Scientist: The target is a UspA domain-containing protein, possibly just one domain of it: MVFADVLSLVMFREILVPTDGSEGARRGVEHALDIGEKYGARIHTLYVVDEGVYATPALSGGELFLEELQDSGEIACEEIVSAAVDRGLDAVSHCVRGTPHREIVDYADEHDIDLIVIGKHGVAGHRHQHLGSCTDRVVRMAGVPVLPV

The starting nanobody, numbered sequentially like the target, is: QVQLQESGGGLVQAGESLRLSCAASGGTSSINAMGWFRQAPGKEREFVASILVIHGLPYAMDFVKGRFTISRDNSKNTLYLQMNSLKPEDTAVYYCAAALLPILTDDEDLYDYWGQGTQVTVSS

Structure prediction before any mutation:
């Protein structure tokens, strides 16, 4: 057996699908589940409550709003886990507060993620023909393959 | 300096098959993804398929799903596009591209190196 066959032995085992409730995130979930079924991978869903966008000083009720976003994120993650389980996949979920691209990259490193499936654009801002700023940063900072959808 | 050289293009009749090759040389250890694009006369260049170098995970457009297969020979640093059941609308110049980032993308701006292209002409 030559070293050239090492790639045939490497399988996707841990797939991260960050979600923010956007349409791009929903497409990411569908792709991640499809790939997960093909390779028998565990699905990790991560919802990051972006503290920098919603915690501005002009919003005096910011902590209560962040709490509501976190509760909604947990529900969204539970739905993804249920969809994964319905397809016979192992799945885990996390919802955290922080800077989205940083939390995604740190999670991927901490949990030995071998593929990130992420929407090209997030919920906020204008749609662009190219990658959104979070996705662009993840692609450049993660040490693992990224599929932006 | 990564260099990409396509081959295998030509004139074929509808329903026939072709296999395109793209040989990569020079600094290829830095390449983490490769892909195929095509440009028909008078149209913009469009994504066909891509593949991760290490993992071999492919991604392809729906319009070619089931007819075209992207693959790579790691020992020869050669990318392939097997094109079956060719149609006249598949007529185009086919370009090989390579990316330094390990990214499966249809965004041509994220590919760092490009070949010169090989012509595929499908006649009815």
């Amino acid at each position: 057996m030559v070293f050239a066959d090492v790639l045939s032995l490497v399988m996707f085992r841990e797939i991260l699908v960050p979600t923010d409730g956007s349409e791009g995130a929903r497409r990411g979930v569908e792709h991640a589940l499809d790939i997960g079924e093909k390779y028998g991978a565990r699905i990790h869903t991560l919802y990051v409550v972006d503290e920098g966008v919603y915690a501005t000083p002009a919003l005096s009720g910011g902590e209560l709003f962040l709490e509501e976003l976190q509760d909604s994120g947990e529900i969204a993650c539970e739905e993804i886990v249920s969809a994964a389980v319905d397809r016979g996949l192992d799945a885990v979920s996390h919802c955290v507060r922080g800077t989205p691209h940083r939390e995604i990259v740190d999670y991927a490193d901490e949990h030995d993620i071998d593929l990130i499936v992420i929407g090209k654009h997030g919920v906020a801002g204008h749609r662009h023909q190219h990658l959104g700023s979070c996705t662009d940063r993840v692609v450049r900072m993660a040490g693992v393959p990224v599929l932006p959808v | 300096q990564v260099q990409l050289q396509e081959s295998g293009g030509g004139l074929v009749q509808a329903g026939e098959s072709l296999r395109l090759s793209c040989a990569a040389s020079g600094g290829t250890s830095s390449i983490n993804a490769m892909g195929w694009f095509r440009q028909a006369p008078g149209k913009e260049r469009e994504f066909v398929a891509s593949i991760l170098v290490i993992h071999g995970l492919p991604y392809a457009m729906d319009f070619v799903k089931g007819r075209f297969t992207i693959s790579r020979d790691n020992s020869k640093n050669t990318l392939y596009l097997q094109m079956n059941s060719l149609k006249p609308e598949d007529t185009a110049v086919y370009y090989c591209a390579a990316a330094l980032l390990p990214i499966l993308t249809d965004d041509e701006d994220l590919y760092d190196y490009w070949g010169q292209g090989t012509q595929v002409t499908v006649s009815s």

Colleague: Every structure and outcome here comes from prediction, with nothing measured at the bench.

Scientist: The first candidate combines D107Y and E108R in the binder's CDR3. How does it do?

Colleague: It ranks higher than the start and becomes the parent, the design to build on. The binder's Asp107 offers a hydrogen bond to the target's His130. Tyr107 instead lies against the target's Lys120, Gln129, His130 and Leu131, and hydrogen-bonds to the backbone of His128. A broad ring with a polar tip seems suited to these loop residues. Neither Glu108 nor Arg108 holds a steady contact, but the changes come together, so neither gets sole credit.

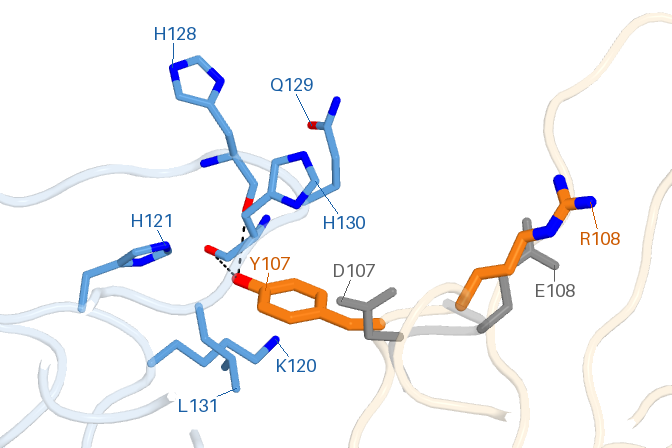
D107Y and E108R with target residues including Lys120, His130 and Leu131, showing old side chains in gray, new ones in orange and the target's in blue. Each close-up shows one of several predicted models, with close polar atoms joined by dashes; only those that persist from model to model count as bonds in the text.

Scientist: What about D106N, next door in CDR3?

Colleague: That is a large predicted loss. The binder's Asp106 forms a salt bridge with the target's Lys120, and with Asn106 the binder can't be placed with confidence. Asparagine keeps roughly the same shape without the charge, which suggests the charge is what matters.

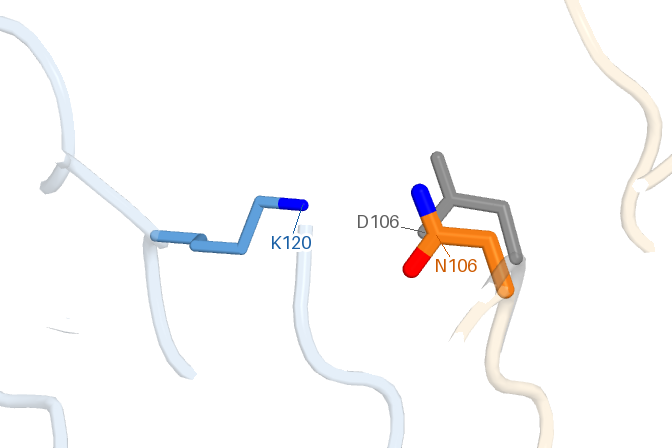
D106N beside the target's Lys120.

Scientist: And Y59G, in CDR2?

Colleague: It ranks far lower. In the parent, Tyr59 rests against the target's helical His31 and strand residue Leu147. Glycine removes the side chain and frees the backbone, and no reliable pose emerges. Either lost packing or a looser CDR2 could be responsible.

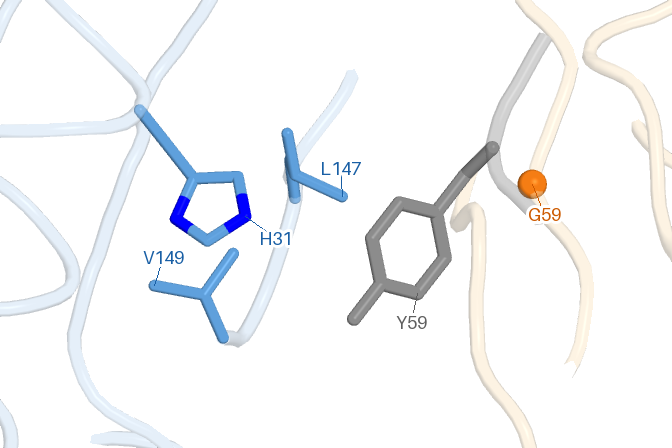
Y59G with the target's His31, Leu147 and Val149.

Scientist: How does L101F fare in CDR3?

Colleague: It is expected to hurt. The binder's Leu101 sits against Val139 and Arg140 on a target helix, and Phe101 touches the same residues. The contacts don't explain the loss, though a rigid ring may fit less comfortably.

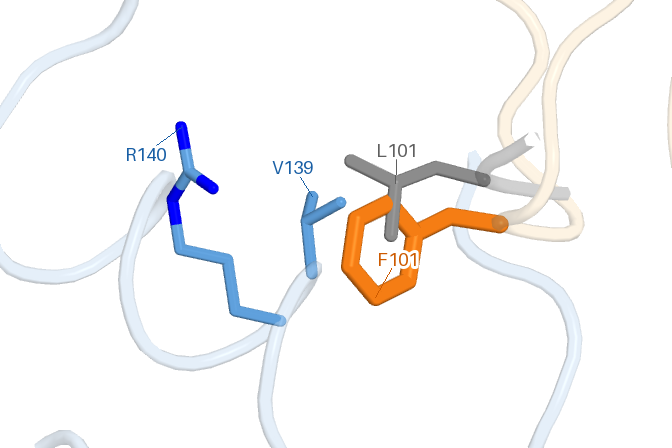
L101F against the target's Val139 and Arg140.

Scientist: Suppose L101F comes with L57Y in CDR2?

Colleague: The pair also ranks below the parent. The binder's Leu57 nestles among the target's Phe12, Ile35, Tyr39 and Leu115, a largely hydrophobic patch. Tyr57 keeps Phe12 and Tyr39 and reaches Met11, but gives up Ile35 and Leu115. The binder's Tyr59 also leaves the target's His31, while Phe101 keeps leucine's partners. Since L101F loses by itself, we can't pin this on L57Y.

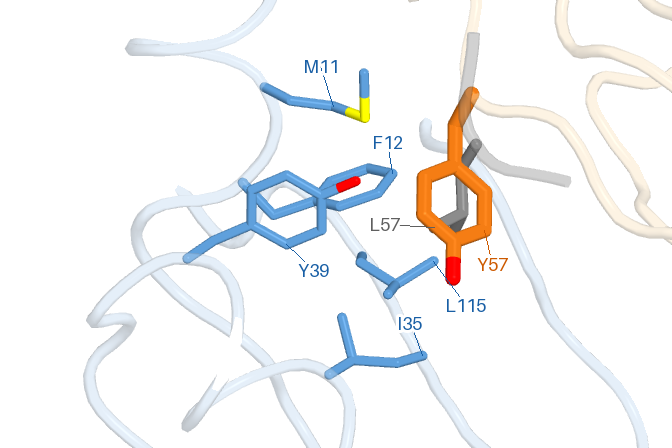
L57Y near the target's Met11, Phe12, Ile35, Tyr39 and Leu115.

Scientist: What happens with I103V in CDR3?

Colleague: It brings a predicted gain and is carried forward. Isoleucine and valine both touch the target's Val139 and Pro148, where a helix and a strand lie close together. Valine is shorter by a carbon and may fit more easily, but the unchanged contacts leave the reason open.

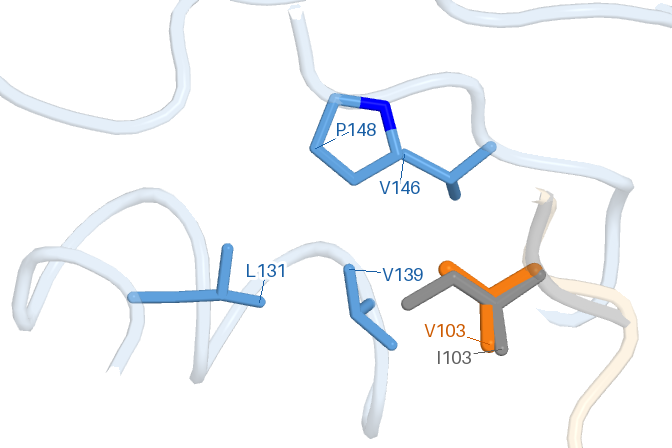
I103V with the target's Leu131, Val139, Val146 and Pro148.

Scientist: And L110Y, further along CDR3?

Colleague: This candidate ranks higher and takes over as parent. The binder's Leu110 simply leans on the target's Leu131. Tyr110 keeps that contact, lies against His130, and hydrogen-bonds to His130, Asp136 and the Leu131 backbone. The binder's Arg108 also gains a backbone hydrogen bond to the target's Gln129. Tyrosine probably suits this spot because it serves both greasy and polar neighbors.

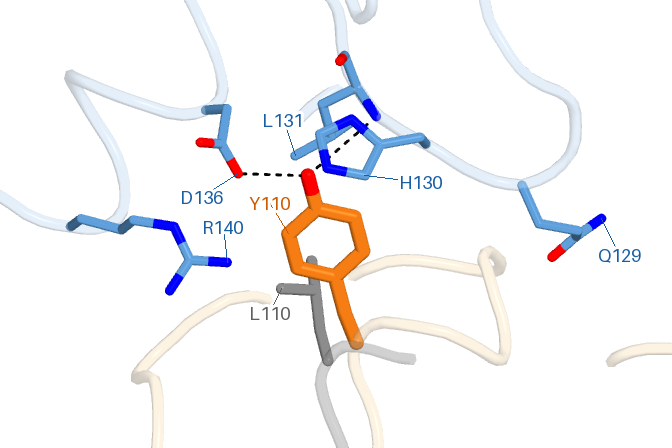
L110Y with target residues including His130, Leu131 and Asp136.

Scientist: Back at binder position 107, what does Y107G do?

Colleague: The prediction is a loss. The parent's Tyr107 spreads over the target's Lys120, His121, Gln129, His130 and Leu131, whereas glycine only grazes Gln129. Elsewhere, the binder's Leu101 loses the target's Val139, Arg108 loses its bond to Gln129, and Tyr110 its bond to the Leu131 backbone. The ring appears to steady other parts of CDR3.

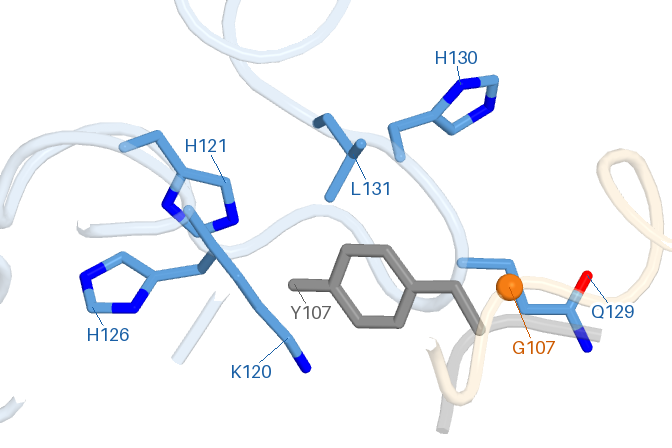
Y107G with target residues including Lys120, His121, Gln129, His130 and Leu131.

Scientist: What about Y107I?

Colleague: It ranks far lower. Of the ring's target partners, Ile107 retains only Lys120, and the binder shifts position. Its Tyr110 picks up the target's Val139, but His55 leaves Phe12, Leu57 leaves Leu115, and Arg108 loses its bond to Gln129. Hydrophobic bulk alone seems insufficient. Isoleucine's branch near the backbone may be awkward here, which could be why it costs more than glycine.

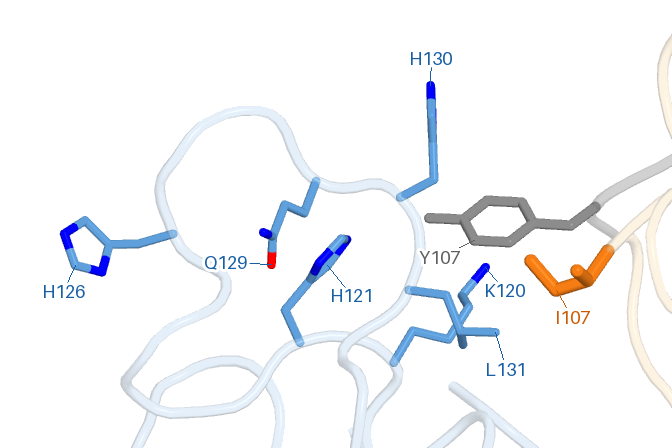
Y107I with target residues including Lys120, His121 and His130.

Scientist: How about L101A?

Colleague: Expect that to hurt. The binder's Ala101 just brushes the target's Val139 and no longer reaches Arg140. With phenylalanine also losing, this helix surface seems to prefer a medium-sized aliphatic side chain.

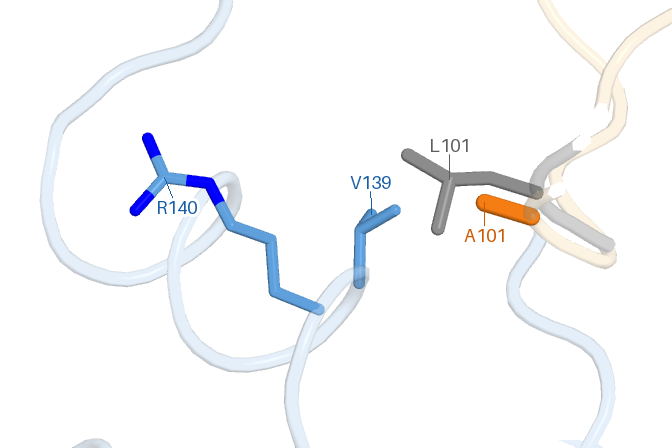
L101A near the target's Val139 and Arg140.

Scientist: What if Y107E and Y110K come together?

Colleague: They give a large predicted loss. The binder's Glu107 touches the target's His130 and hydrogen-bonds to the Leu131 backbone, but lacks the ring's wide coverage. Lys110 trades tyrosine's packing and hydrogen bonds for a salt bridge with the target's Asp136, while sitting near the like charge of Arg140. The binder's Val103 gains the target's Val146, and Arg108 loses its bond to Gln129. Lost rings and repulsion may both contribute; a new salt bridge is no guarantee of improvement.

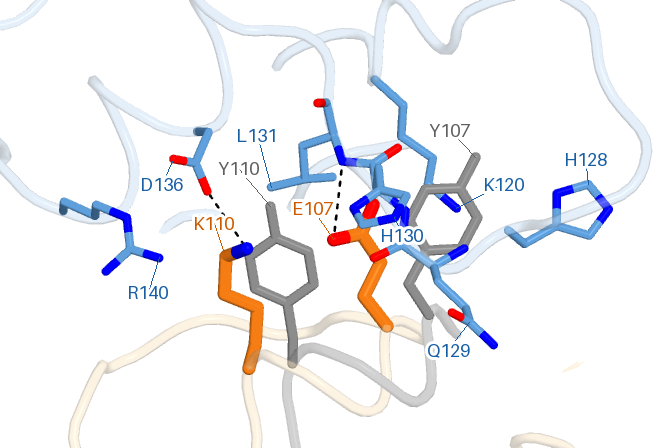
Y107E and Y110K with target residues including His130, Leu131, Asp136 and Arg140.

Scientist: And L57A in CDR2?

Colleague: The candidate ranks lower. In the current parent, Leu57 touches the target's Phe12 and Leu115, and alanine keeps only Phe12. Leucine's reach into that hydrophobic patch probably helps.

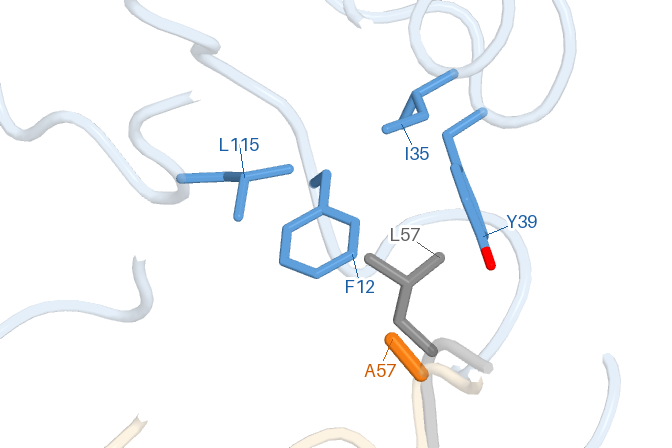
L57A with the target's Phe12, Ile35, Tyr39 and Leu115.

Scientist: What comes of Y59Q in CDR2 with V103E in CDR3?

Colleague: A steep predicted loss, with no trustworthy placement of the binder. The parent's Tyr59 contacts the target's Leu147, and its Val103 contacts Val139 and Pro148. Both changes put polar groups against nonpolar surfaces, and burying glutamate's charge could be especially costly, but their effects can't be separated.

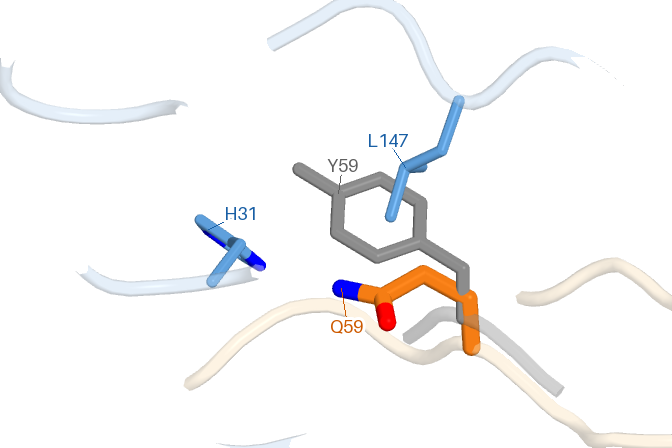
Y59Q, laid onto the parent's pose, with the target's His31 and Leu147.

Scientist: And L57I paired with Y107L?

Colleague: It falls far below the parent in rank. The binder's Ile57 loses the target's Phe12 and Leu115, Leu107 loses all of tyrosine's loop contacts, and neither finds a steady partner. The pose moves, separating the binder's His55 from the target's Pro145 and breaking the bonds from Arg108 to Gln129 and from Tyr110 to the Leu131 backbone. The result echoes Y107I, though either change could contribute.

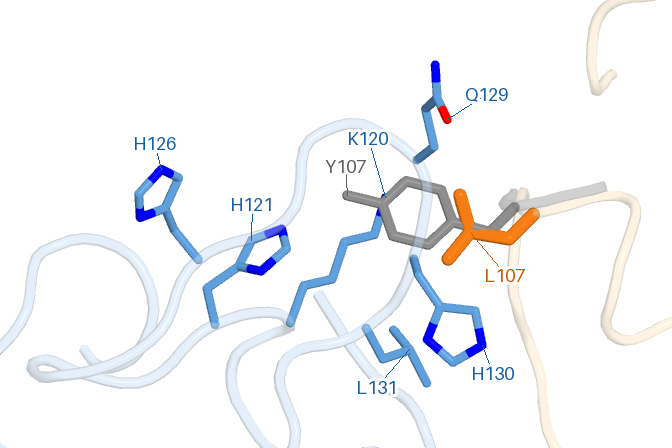
Y107L with target residues including Lys120, Gln129, His130 and Leu131.

Scientist: What about H55Q in CDR2 with P102I in CDR3?

Colleague: That pair is expected to help and is kept. The binder's Gln55 touches the target's Phe12 and Pro145, just as histidine does. Ile102 preserves proline's contacts with the target's Val144 and Pro145 and its backbone hydrogen bond to Val146, and also reaches Gly143. Extra coverage of that loop is a plausible reason, but neither change is tested alone.

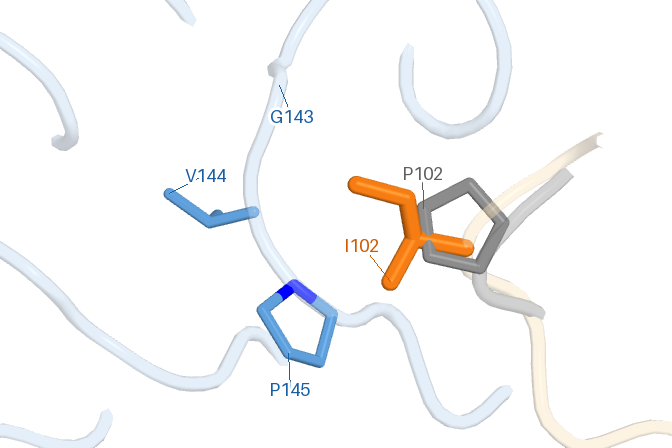
P102I against the target's Gly143, Val144 and Pro145.

Scientist: Which design is best overall?

Colleague: That last candidate, carrying H55Q, P102I, I103V, D107Y, E108R and L110Y. It ranks far higher than the start, with a confidently predicted interface.

Its sequence is: QVQLQESGGGLVQAGESLRLSCAASGGTSSINAMGWFRQAPGKEREFVASILVIQGLPYAMDFVKGRFTISRDNSKNTLYLQMNSLKPEDTAVYYCAAALLIVLTDYRDYYDYWGQGTQVTVSS

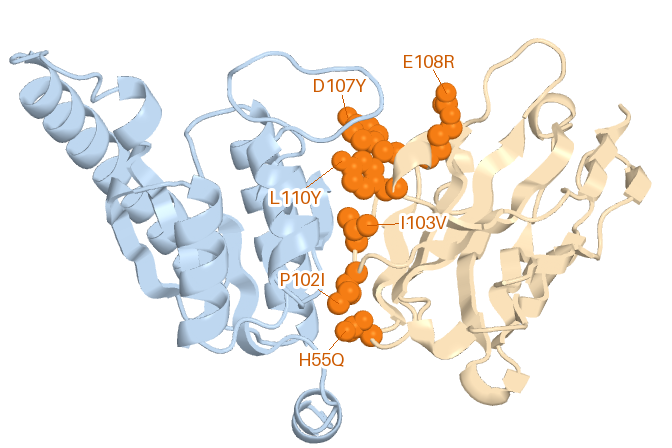
The final complex, with the target in pale blue, the binder in pale orange and side chains that differ from the start as orange spheres.

Scientist: So what does this target want from a binder?

Colleague: The predictions favor a CDR3 that lies along the target's Val146 to Pro148 strand, with backbone hydrogen bonds from binder positions 102 and 104 to Val146. Around those, they favor aliphatic side chains: leucine at 101 against the target's Val139 and Arg140, valine at 103 against Val139 and Pro148, and possibly isoleucine at 102. They favor a negative charge at binder position 106 for the target's Lys120, and tyrosines at 107 and 110 for the loop around His130 and Leu131, with Tyr110 also bonding to Asp136.

In CDR2, the binder's Leu52, Gln55 and Leu57 together cover the target's Phe12 and Pro145. Tyr59 looks worth keeping too, although it has no steady contact in the final model.

The predictions argue against neutralizing binder position 106, stripping the side chains at 57 or 59, putting alanine or phenylalanine at 101, and replacing the ring at 107. Charged residues at 103 and 110 also look risky, though that evidence comes only from paired changes.